# Fitting a minibinder to the glycine cleavage system H protein

The starting design is a 63-residue minibinder that rests two helices against its target, the glycine cleavage system H protein. Every structure and binding verdict here comes from computation rather than measurement.

Target sequence: MSNPQQLRYSKEHEWLSGAEDGVSTVGITEHAANALGDVVFVQLPEVGDSVTAGETCGELESTKSVSDLYSPVSGEITEVNEDVVNDPSLVNSAPFEGGWLFKVRITDEPADLLSADEYTAFAGA

Starting design: PSISYEEEYEIFLIVYFRVLRFIRDLRRNGILSKEDYKKLLAEKRKIRKMVEKEIERLLKEEQ

Structure prediction before any mutation:
Amino acid sequence: MSNPQQLRYSKEHEWLSGAEDGVSTVGITEHAANALGDVVFVQLPEVGDSVTAGETCGELESTKSVSDLYSPVSGEITEVNEDVVNDPSLVNSAPFEGGWLFKVRITDEPADLLSADEYTAFAGA
Amino acid sequence: PSISYEEEYEIFLIVYFRVLRFIRDLRRNGILSKEDYKKLLAEKRKIRKMVEKEIERLLKEEQ
Repeated sequence: MSNPQQLRYSKEHEWLSGAEDGVSTVGITEHAANALGDVVFVQLPEVGDSVTAGETCGELESTKSVSDLYSPVSGEITEVNEDVVNDPSLVNSAPFEGGWLFKVRITDEPADLLSADEYTAFAGA
Repeated sequence: PSISYEEEYEIFLIVYFRVLRFIRDLRRNGILSKEDYKKLLAEKRKIRKMVEKEIERLLKEEQ
């Protein structure tokens, strides 16, 4: 329903938690999950992978469509959510909670990440 | 005839996702290299997109 106020958002419909020891959690928004439909398969980066903001690092597949997964920041993957790999429907049922996708140790953060209010306006809510 | 195209696509997706999970399991178990895993996923994604395009065209013709 609403986009959590404590998170930051990309124009690729990803959310980013506040960093703890330089590490943030990443997922997709409810808006993106709803547009995809029932997610059946996720391809996540692997622990130790480098990701670059704005470049694809995985994919999400639903019965309706295939979508690229991006990272909102550049960095190194420190953890992936095995619960989502085993049960991709968590992306739909709990996109901001149990449906998180990966954790990244940030090396570079783009200047244009959005607040919750900015993202809500951008997504056309 | 419209039911058959829709049913065929549903069967395609069932098989498609079972193969994807199998490929992922091969990667998780260290049988596939990371490079081969990514290549296989890209090929499967291409096949899905081609099938979707053809199914959409055929369903439009039924309407």

On the binder's first helix, Phe17 and Leu20 cover a hydrophobic patch formed by target Val40 and Phe41. Binder Tyr16 hydrogen-bonds to target Glu61, and binder Leu13 meets Thr63 in a target loop. On the second helix, Arg45 forms salt bridges with target Glu59 and Asp68, while binder Arg48 pairs with target Glu61. Elsewhere, binder Arg27, Arg28 and Lys34 reach target Glu46, Glu82 and Asp49, respectively.

Every swap changes a binder residue. Each variant is made from, and compared with, the working design, meaning the best so far.

## The hydrophobic patch and its charged surroundings

Phe17Ile, Leu20Pro, Arg27Lys and Lys38Leu: keep or toss, going by predicted binding?

Prediction: Toss; modelled binding is far worse, and no reliable pose emerges. Binder Phe17 and Leu20 normally cover target Phe41. Proline lacks the backbone NH a helix needs, making it a likely culprit, though the swaps cannot be separated.

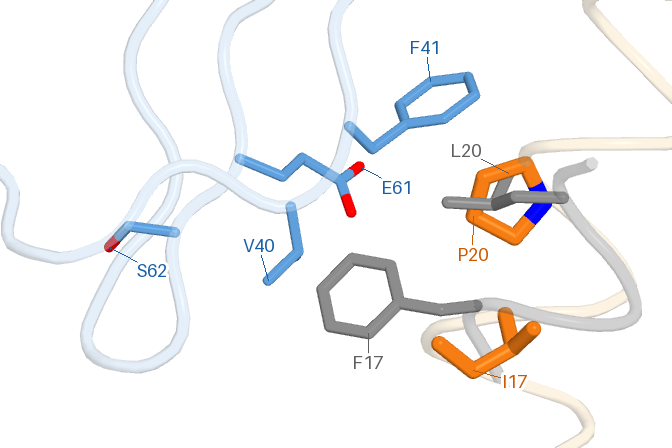
Leu20Pro and Phe17Ile, with old side chains gray, new ones orange, and target Val40, Phe41, Glu61 and Ser62 blue. Only one of the repeated predictions is pictured each time, with dashes for its possible hydrogen bonds; the text counts only contacts that most of the models share.

Do Leu13Phe, Lys34Arg, Leu40Ala and Arg45Lys make a weaker predicted binder?

Prediction: Yes, weaker. Binder Lys45 keeps the salt bridge to target Asp68 and reaches target Thr56, but loses target Glu59 and Val66. The pose shifts, taking binder Phe13 to target Ser65 and Val66. Lysine may anchor this spot less firmly than arginine's broad charged group.

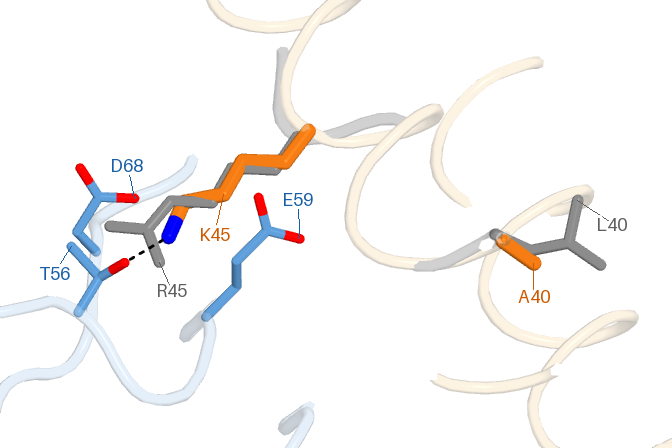
Arg45Lys and Leu40Ala with target Thr56, Glu59 and Asp68, the old binder overlaid on the new pose.

How does a variant with Phe17Val, Arg28Leu, Lys34Ile and Arg48Val fare?

Prediction: It fares far worse, with no dependable placement on the target. The swaps remove an aromatic ring along with the partners of target Glu82, Asp49 and Glu61. Valine also cannot replace the hydrogen bonds from binder Arg48 to the target loop's backbone.

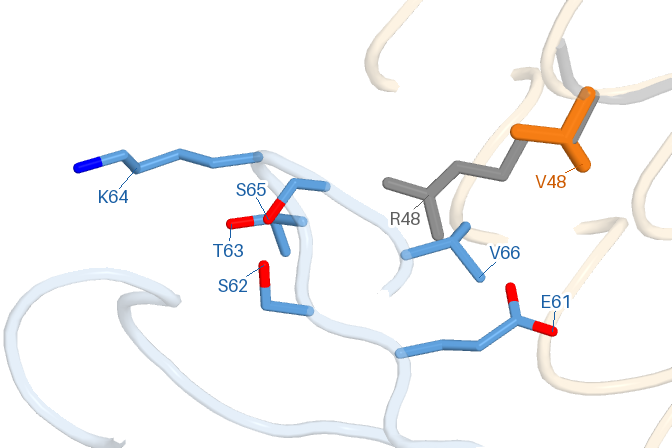
Arg48Val beside target Glu61 through Val66, the variant overlaid on the earlier pose.

What happens to predicted affinity with Leu20Phe, Arg21Val, Arg27Ser and Lys38Gln?

Prediction: It falls. Binder Phe20 and Val21 both lie against target Phe41, but binder Arg24 loses that contact, and the short Ser27 no longer reaches target Glu46. Extra hydrophobic material apparently does not cover those losses.

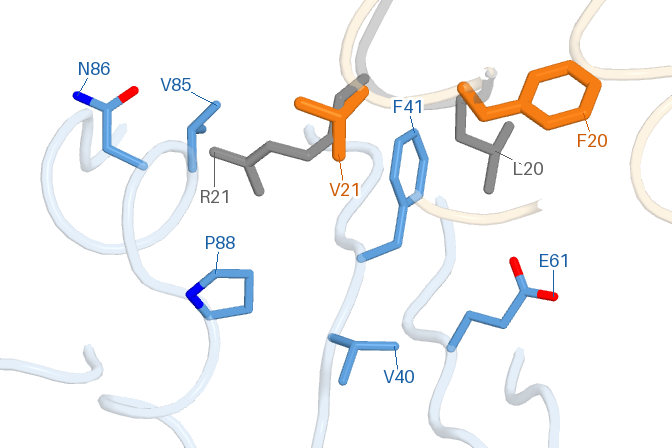
Arg21Val and Leu20Phe near target Val40, Phe41 and Val85.

With Tyr16Ala, Arg28Tyr, Lys34His and Leu41His, does the binder gain or lose modelled affinity?

Prediction: It loses a great deal, and its pose becomes uncertain. Alanine cannot supply tyrosine's hydrogen bond to target Glu61, the charged partners of target Glu82 and Asp49 disappear, and a polar ring replaces the leucine against target Gln43. Any of these could contribute.

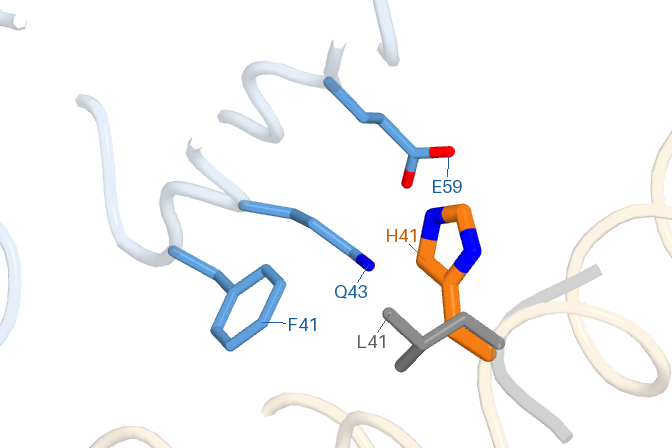
Leu41His beside target Phe41, Gln43 and Glu59.

## The target's helical rim and neighboring strands

Is the variant with Arg28Ile and Glu52Tyr an upgrade or a downgrade?

Prediction: Neither; a sideways move, so it is not adopted. Binder Ile28 gives up arginine's salt bridge to target Glu82 and hydrogen bond to target Asn86, while binder Tyr52 finds no lasting partner. These rim contacts seem dispensable, perhaps because water competes for them.

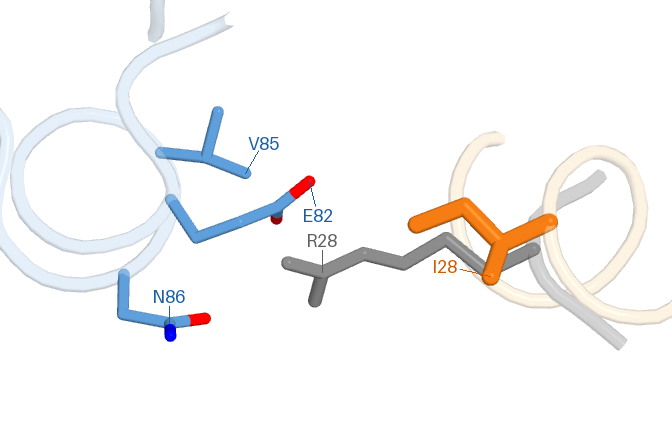
Arg28Ile near target Glu82, Val85 and Asn86.

Leu41Tyr: keep or toss?

Prediction: Either, since computed binding is about the same; the working design retains leucine. Tyrosine preserves the contact with target Gln43, adds target Phe41, and hydrogen-bonds to target Glu59 and Glu61. The new bonds may only repay the cost of stripping water from those groups.

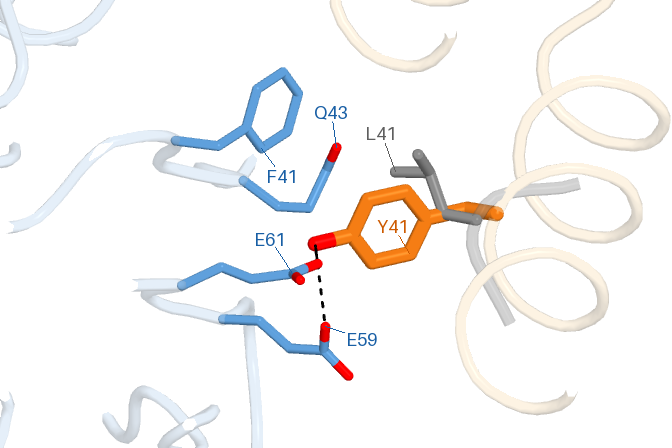
Leu41Tyr among target Phe41, Gln43, Glu59 and Glu61.

Do Arg21Ala and Arg24Met weaken predicted binding?

Prediction: No, it is essentially unchanged, and the working design stays. Binder Arg21 only grazes the target to begin with. Met24 loses arginine's hydrogen bond to the backbone of target Val85 but still rests on that residue and target Phe41, suggesting that position 24 needs no charge.

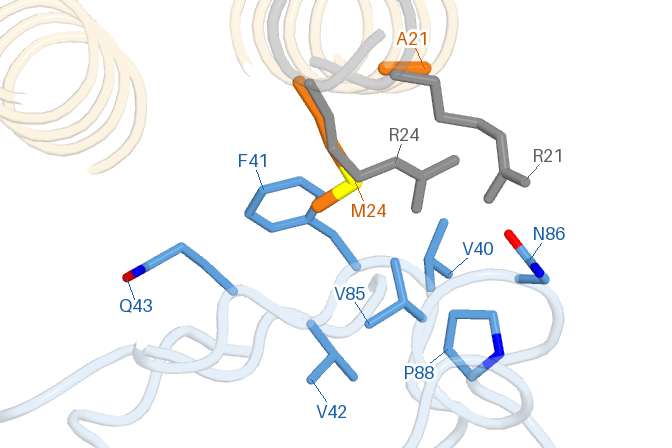
Arg24Met and Arg21Ala near target Val40, Phe41 and Val85.

How does the combination of Leu20Met, Arg21Glu, Arg27Leu and Arg28Ala fare?

Prediction: It fares worse. Methionine still meets target Phe41, but the salt bridges to target Glu46 and Glu82 vanish, and the binder shifts, drawing its Phe17 off target Val40. Losing so much positive charge probably suits this acidic surface poorly.

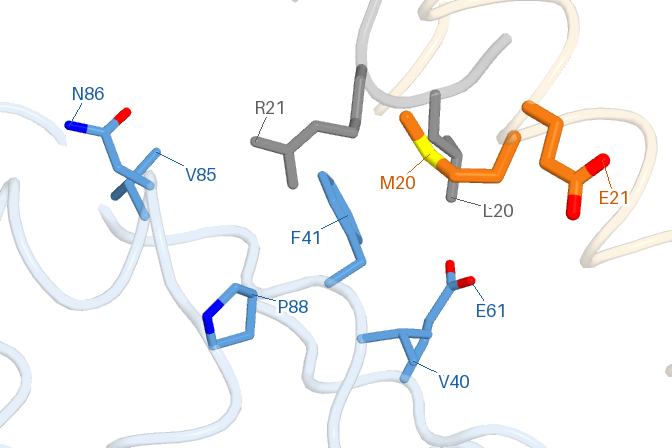
Leu20Met and Arg21Glu near target Val40, Phe41 and Glu61.

How does predicted affinity change with Phe17Tyr and Arg28Phe?

Prediction: It drops. Binder Tyr17 hydrogen-bonds to the backbone of target Ser62 but no longer covers target Phe41 and Glu61. Binder Phe28 loses the rim contacts, a loss tolerated earlier, so suspicion falls on the added hydroxyl at position 17.

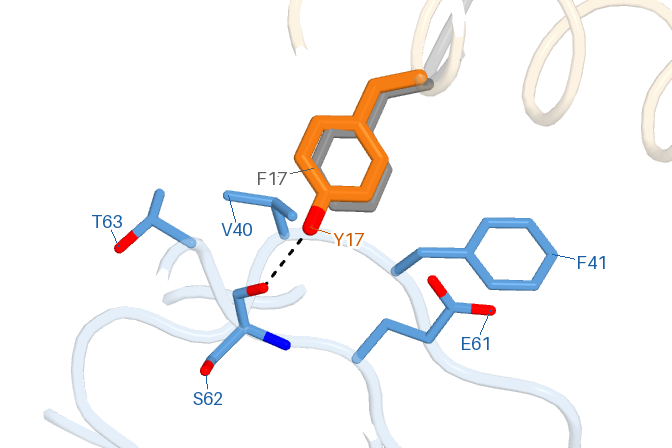
Phe17Tyr with target Val40, Phe41, Glu61, Ser62 and Thr63.

Does a variant with Tyr9Arg, Arg24Asp, Arg27His and Arg28Lys gain or lose computed affinity?

Prediction: Neither; it is roughly conserved, and the swaps are left behind. Binder Asp24 still touches target Phe41, and binder His27 holds target Glu46 through a hydrogen bond. A new bond from binder Arg9 to the backbone of target Thr63 may offset the looser rim.

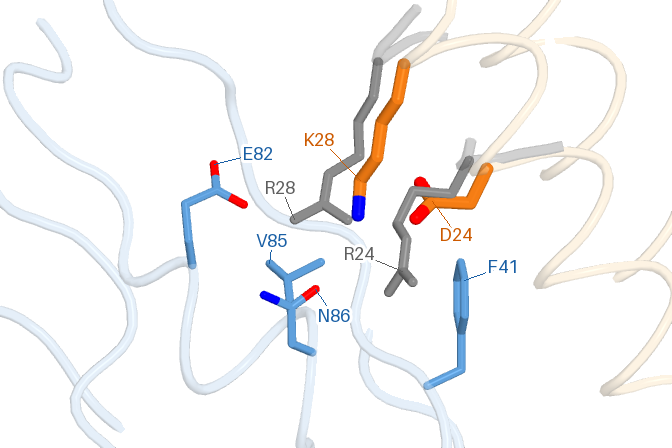
Arg24Asp and Arg28Lys near target Phe41, Glu82, Val85 and Asn86.

## The target's Thr63 loop and the binder's periphery

Is Leu13Phe alone an upgrade or a downgrade?

Prediction: An upgrade, and it becomes the working design. Like leucine, phenylalanine leans on target Thr63, and binder Phe17 now reaches target Ser62 too. The broader ring plausibly seats the helix better against the loop. The same swap appears in an earlier losing variant, which shows how companions can hide a useful change.

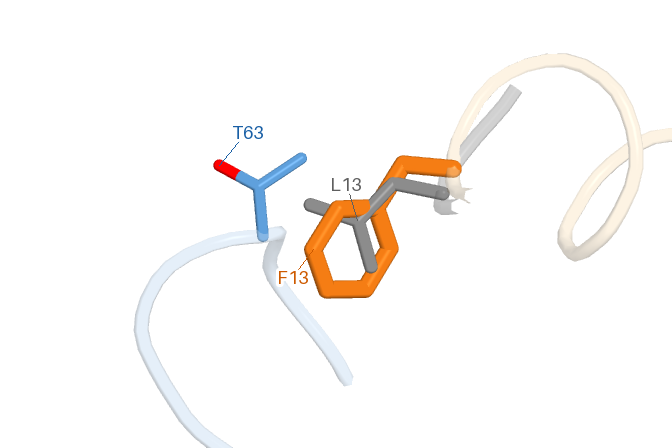
Leu13Phe beside target Thr63.

How do Phe13Leu and Phe17Leu fare together?

Prediction: They fare worse. Binder Leu13 still meets target Thr63, but binder Leu17 retains only target Val40, giving up Phe41, Glu61 and the loop. Leucine seems too small to span that surface, although undoing the gain at position 13 could itself explain the decline.

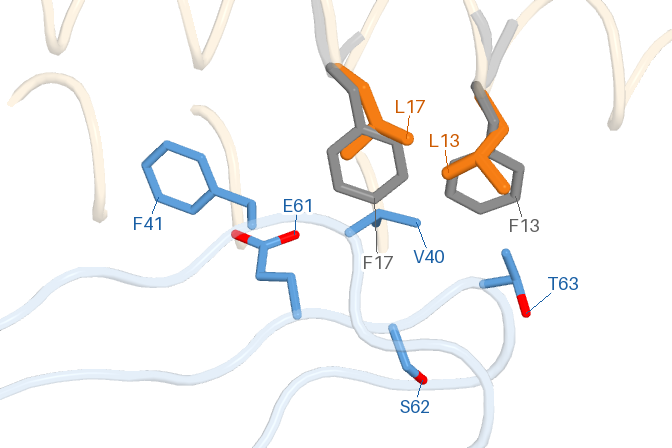
Phe17Leu and Phe13Leu with target Val40, Phe41 and Glu61 through Thr63.

Do Ile55Tyr and Leu59Ile make a weaker binder in the model?

Prediction: No, a stronger one, and both swaps join the working design. Neither position on the second helix has a lasting target contact before or after, so direct contacts do not explain the gain.

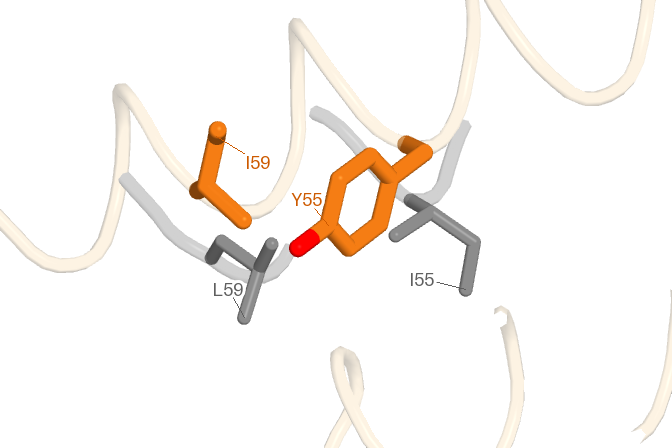
Ile55Tyr and Leu59Ile, with no target residue near enough to draw.

How does the variant with Glu8Gln and Phe13Leu compare with the working design?

Prediction: It fares worse. Binder position 8 stays clear of the target, and Leu13 still touches target Thr63. Farther away, links present in the working design disappear: binder Arg21 to the backbone of target Val40, and binder Lys44 to target Glu59 and Glu61. The result fits a preference for phenylalanine at 13, though Glu8Gln may contribute.

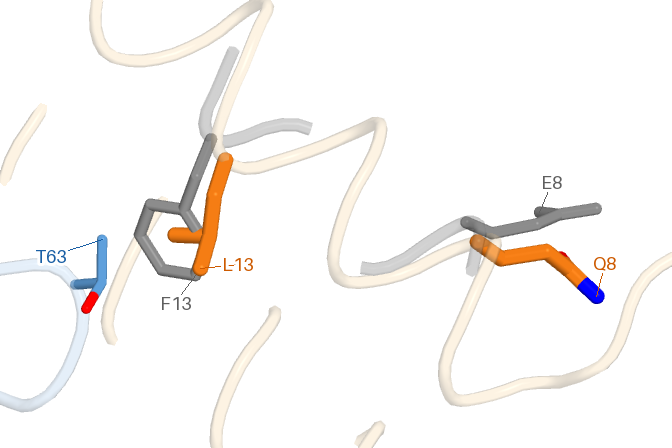
Phe13Leu and Glu8Gln with target Thr63.

## Around target Phe41, Glu59 and Glu61

What do Tyr16Arg and Phe17Leu do to predicted affinity?

Prediction: It falls steeply. Binder Arg16 forms salt bridges with target Glu59 and Glu61, but binder Leu17 holds only target Phe41. The pose moves, parting binder Phe13 from target Thr63 and binder Lys44 from target Glu59. Added charge pairing appears to be a poor substitute for the fit of these aromatic rings.

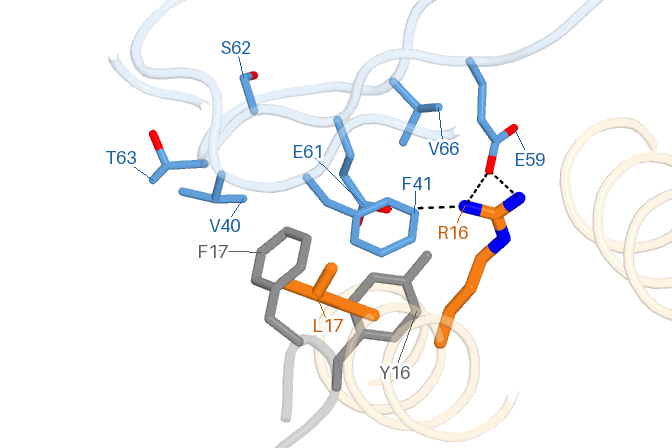
Phe17Leu and Tyr16Arg near target Val40, Phe41, Glu59 and Glu61.

With Pro1Ser, Arg21Asn, Arg24Gln and Arg28Lys, is modelled affinity gained or lost?

Prediction: It is gained, and all four swaps carry forward. Binder Gln24 stays against target Phe41 and hydrogen-bonds to the backbone of target Val42 instead of Val85. Binder Lys28 keeps the salt bridge to target Glu82, binder Asn21 gives up the bond to target Val40, and binder Ser1 stays clear. Glutamine's amide may suit the target strand well, but no swap can be credited alone.

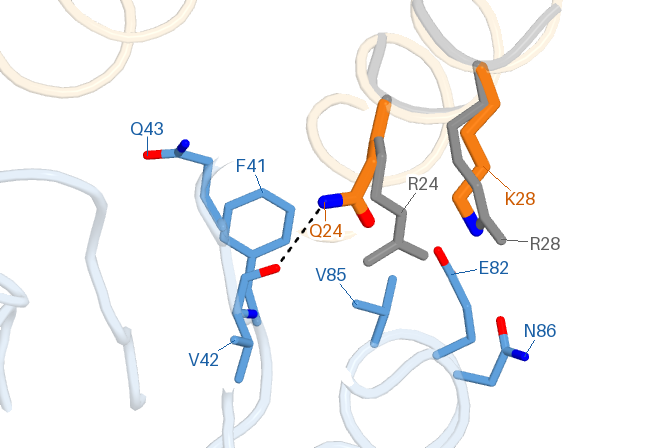
Arg24Gln and Arg28Lys with target Phe41, Val42, Glu82 and Val85.

Are Val15Ile, Leu20Pro, Leu41Tyr and Lys53Ala together an upgrade or a downgrade?

Prediction: A large downgrade, with no trustworthy pose. Binder positions 15 and 53 lack stable target contacts in the working design, and Leu41Tyr alone is neutral in the starting design. That points again to proline, which probably distorts the helix where binder Leu20 meets target Phe41.

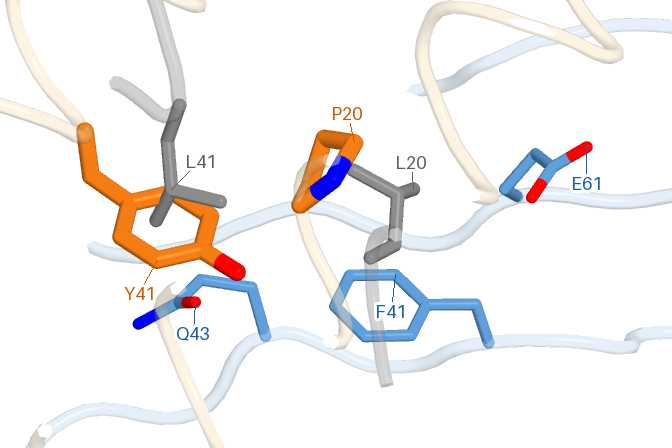
Leu41Tyr and Leu20Pro near target Phe41, Gln43 and Glu61.

Phe13Leu, Leu41Tyr, Arg45Lys and Glu52Asp: keep or toss?

Prediction: Toss; computed binding worsens. Binder Tyr41 again bonds to target Glu59 and Glu61, binder Lys45 preserves arginine's salt bridges this time, and binder Asp52 has no steady partner. However, binder Phe17 loses target Ser62 and Thr63. A looser fit at the loop is a plausible cause, consistent with the other returns to leucine at 13.

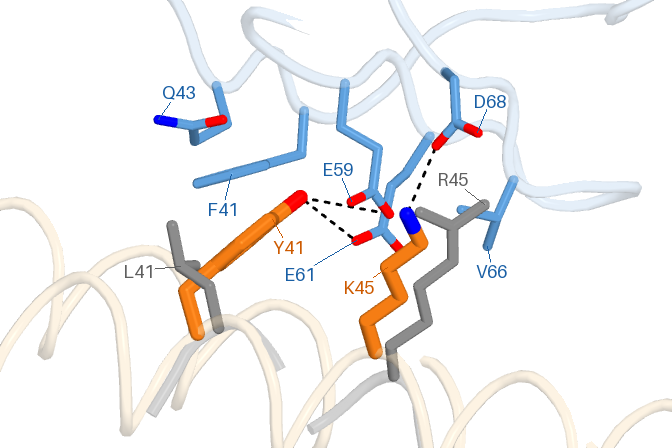
Leu41Tyr and Arg45Lys among target Phe41, Glu59, Glu61 and Asp68.

## The whole interface

The best design overall carries Pro1Ser, Leu13Phe, Arg21Asn, Arg24Gln, Arg28Lys, Ile55Tyr and Leu59Ile. It is predicted to bind far better than the starting design, with a confidently modelled interface.

Final design: SSISYEEEYEIFFIVYFRVLNFIQDLRKNGILSKEDYKKLLAEKRKIRKMVEKEYERLIKEEQ

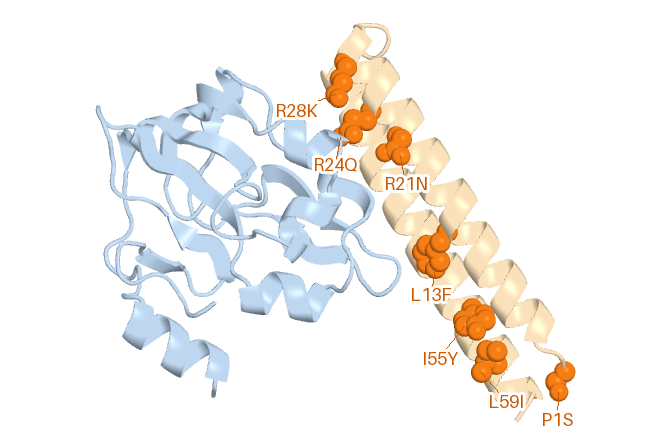
The final complex, with the target pale blue, the binder pale orange, and side chains that differ from the start as orange spheres.

The predictions favor an aromatic cluster on the binder's first helix: Phe13 against target Thr63, Tyr16 bonded to target Glu61, and Phe17 stretching from target Val40 and Phe41 to the loop. Binder Leu20 completes the cover over target Phe41. Of these preferences, only Phe13 is isolated by a single swap.

Around that cluster, they favor positive side chains facing the target's acids. Binder Lys44, Arg45 and Arg48 serve target Glu59, Glu61 and Asp68, while binder Arg27 and Lys34 serve target Glu46 and Asp49. Binder positions 21, 24 and 28 are more forgiving, with asparagine, glutamine and lysine the favored combination, and position 41 accepts leucine or tyrosine. Binder Tyr55 and Ile59 help as a pair, for reasons the contacts leave open.

The predictions argue against proline at binder position 20, a smaller or more polar side chain at 17, and removing several positive charges at once. They also caution against trusting a new hydrogen bond or salt bridge when it comes at the expense of aromatic packing.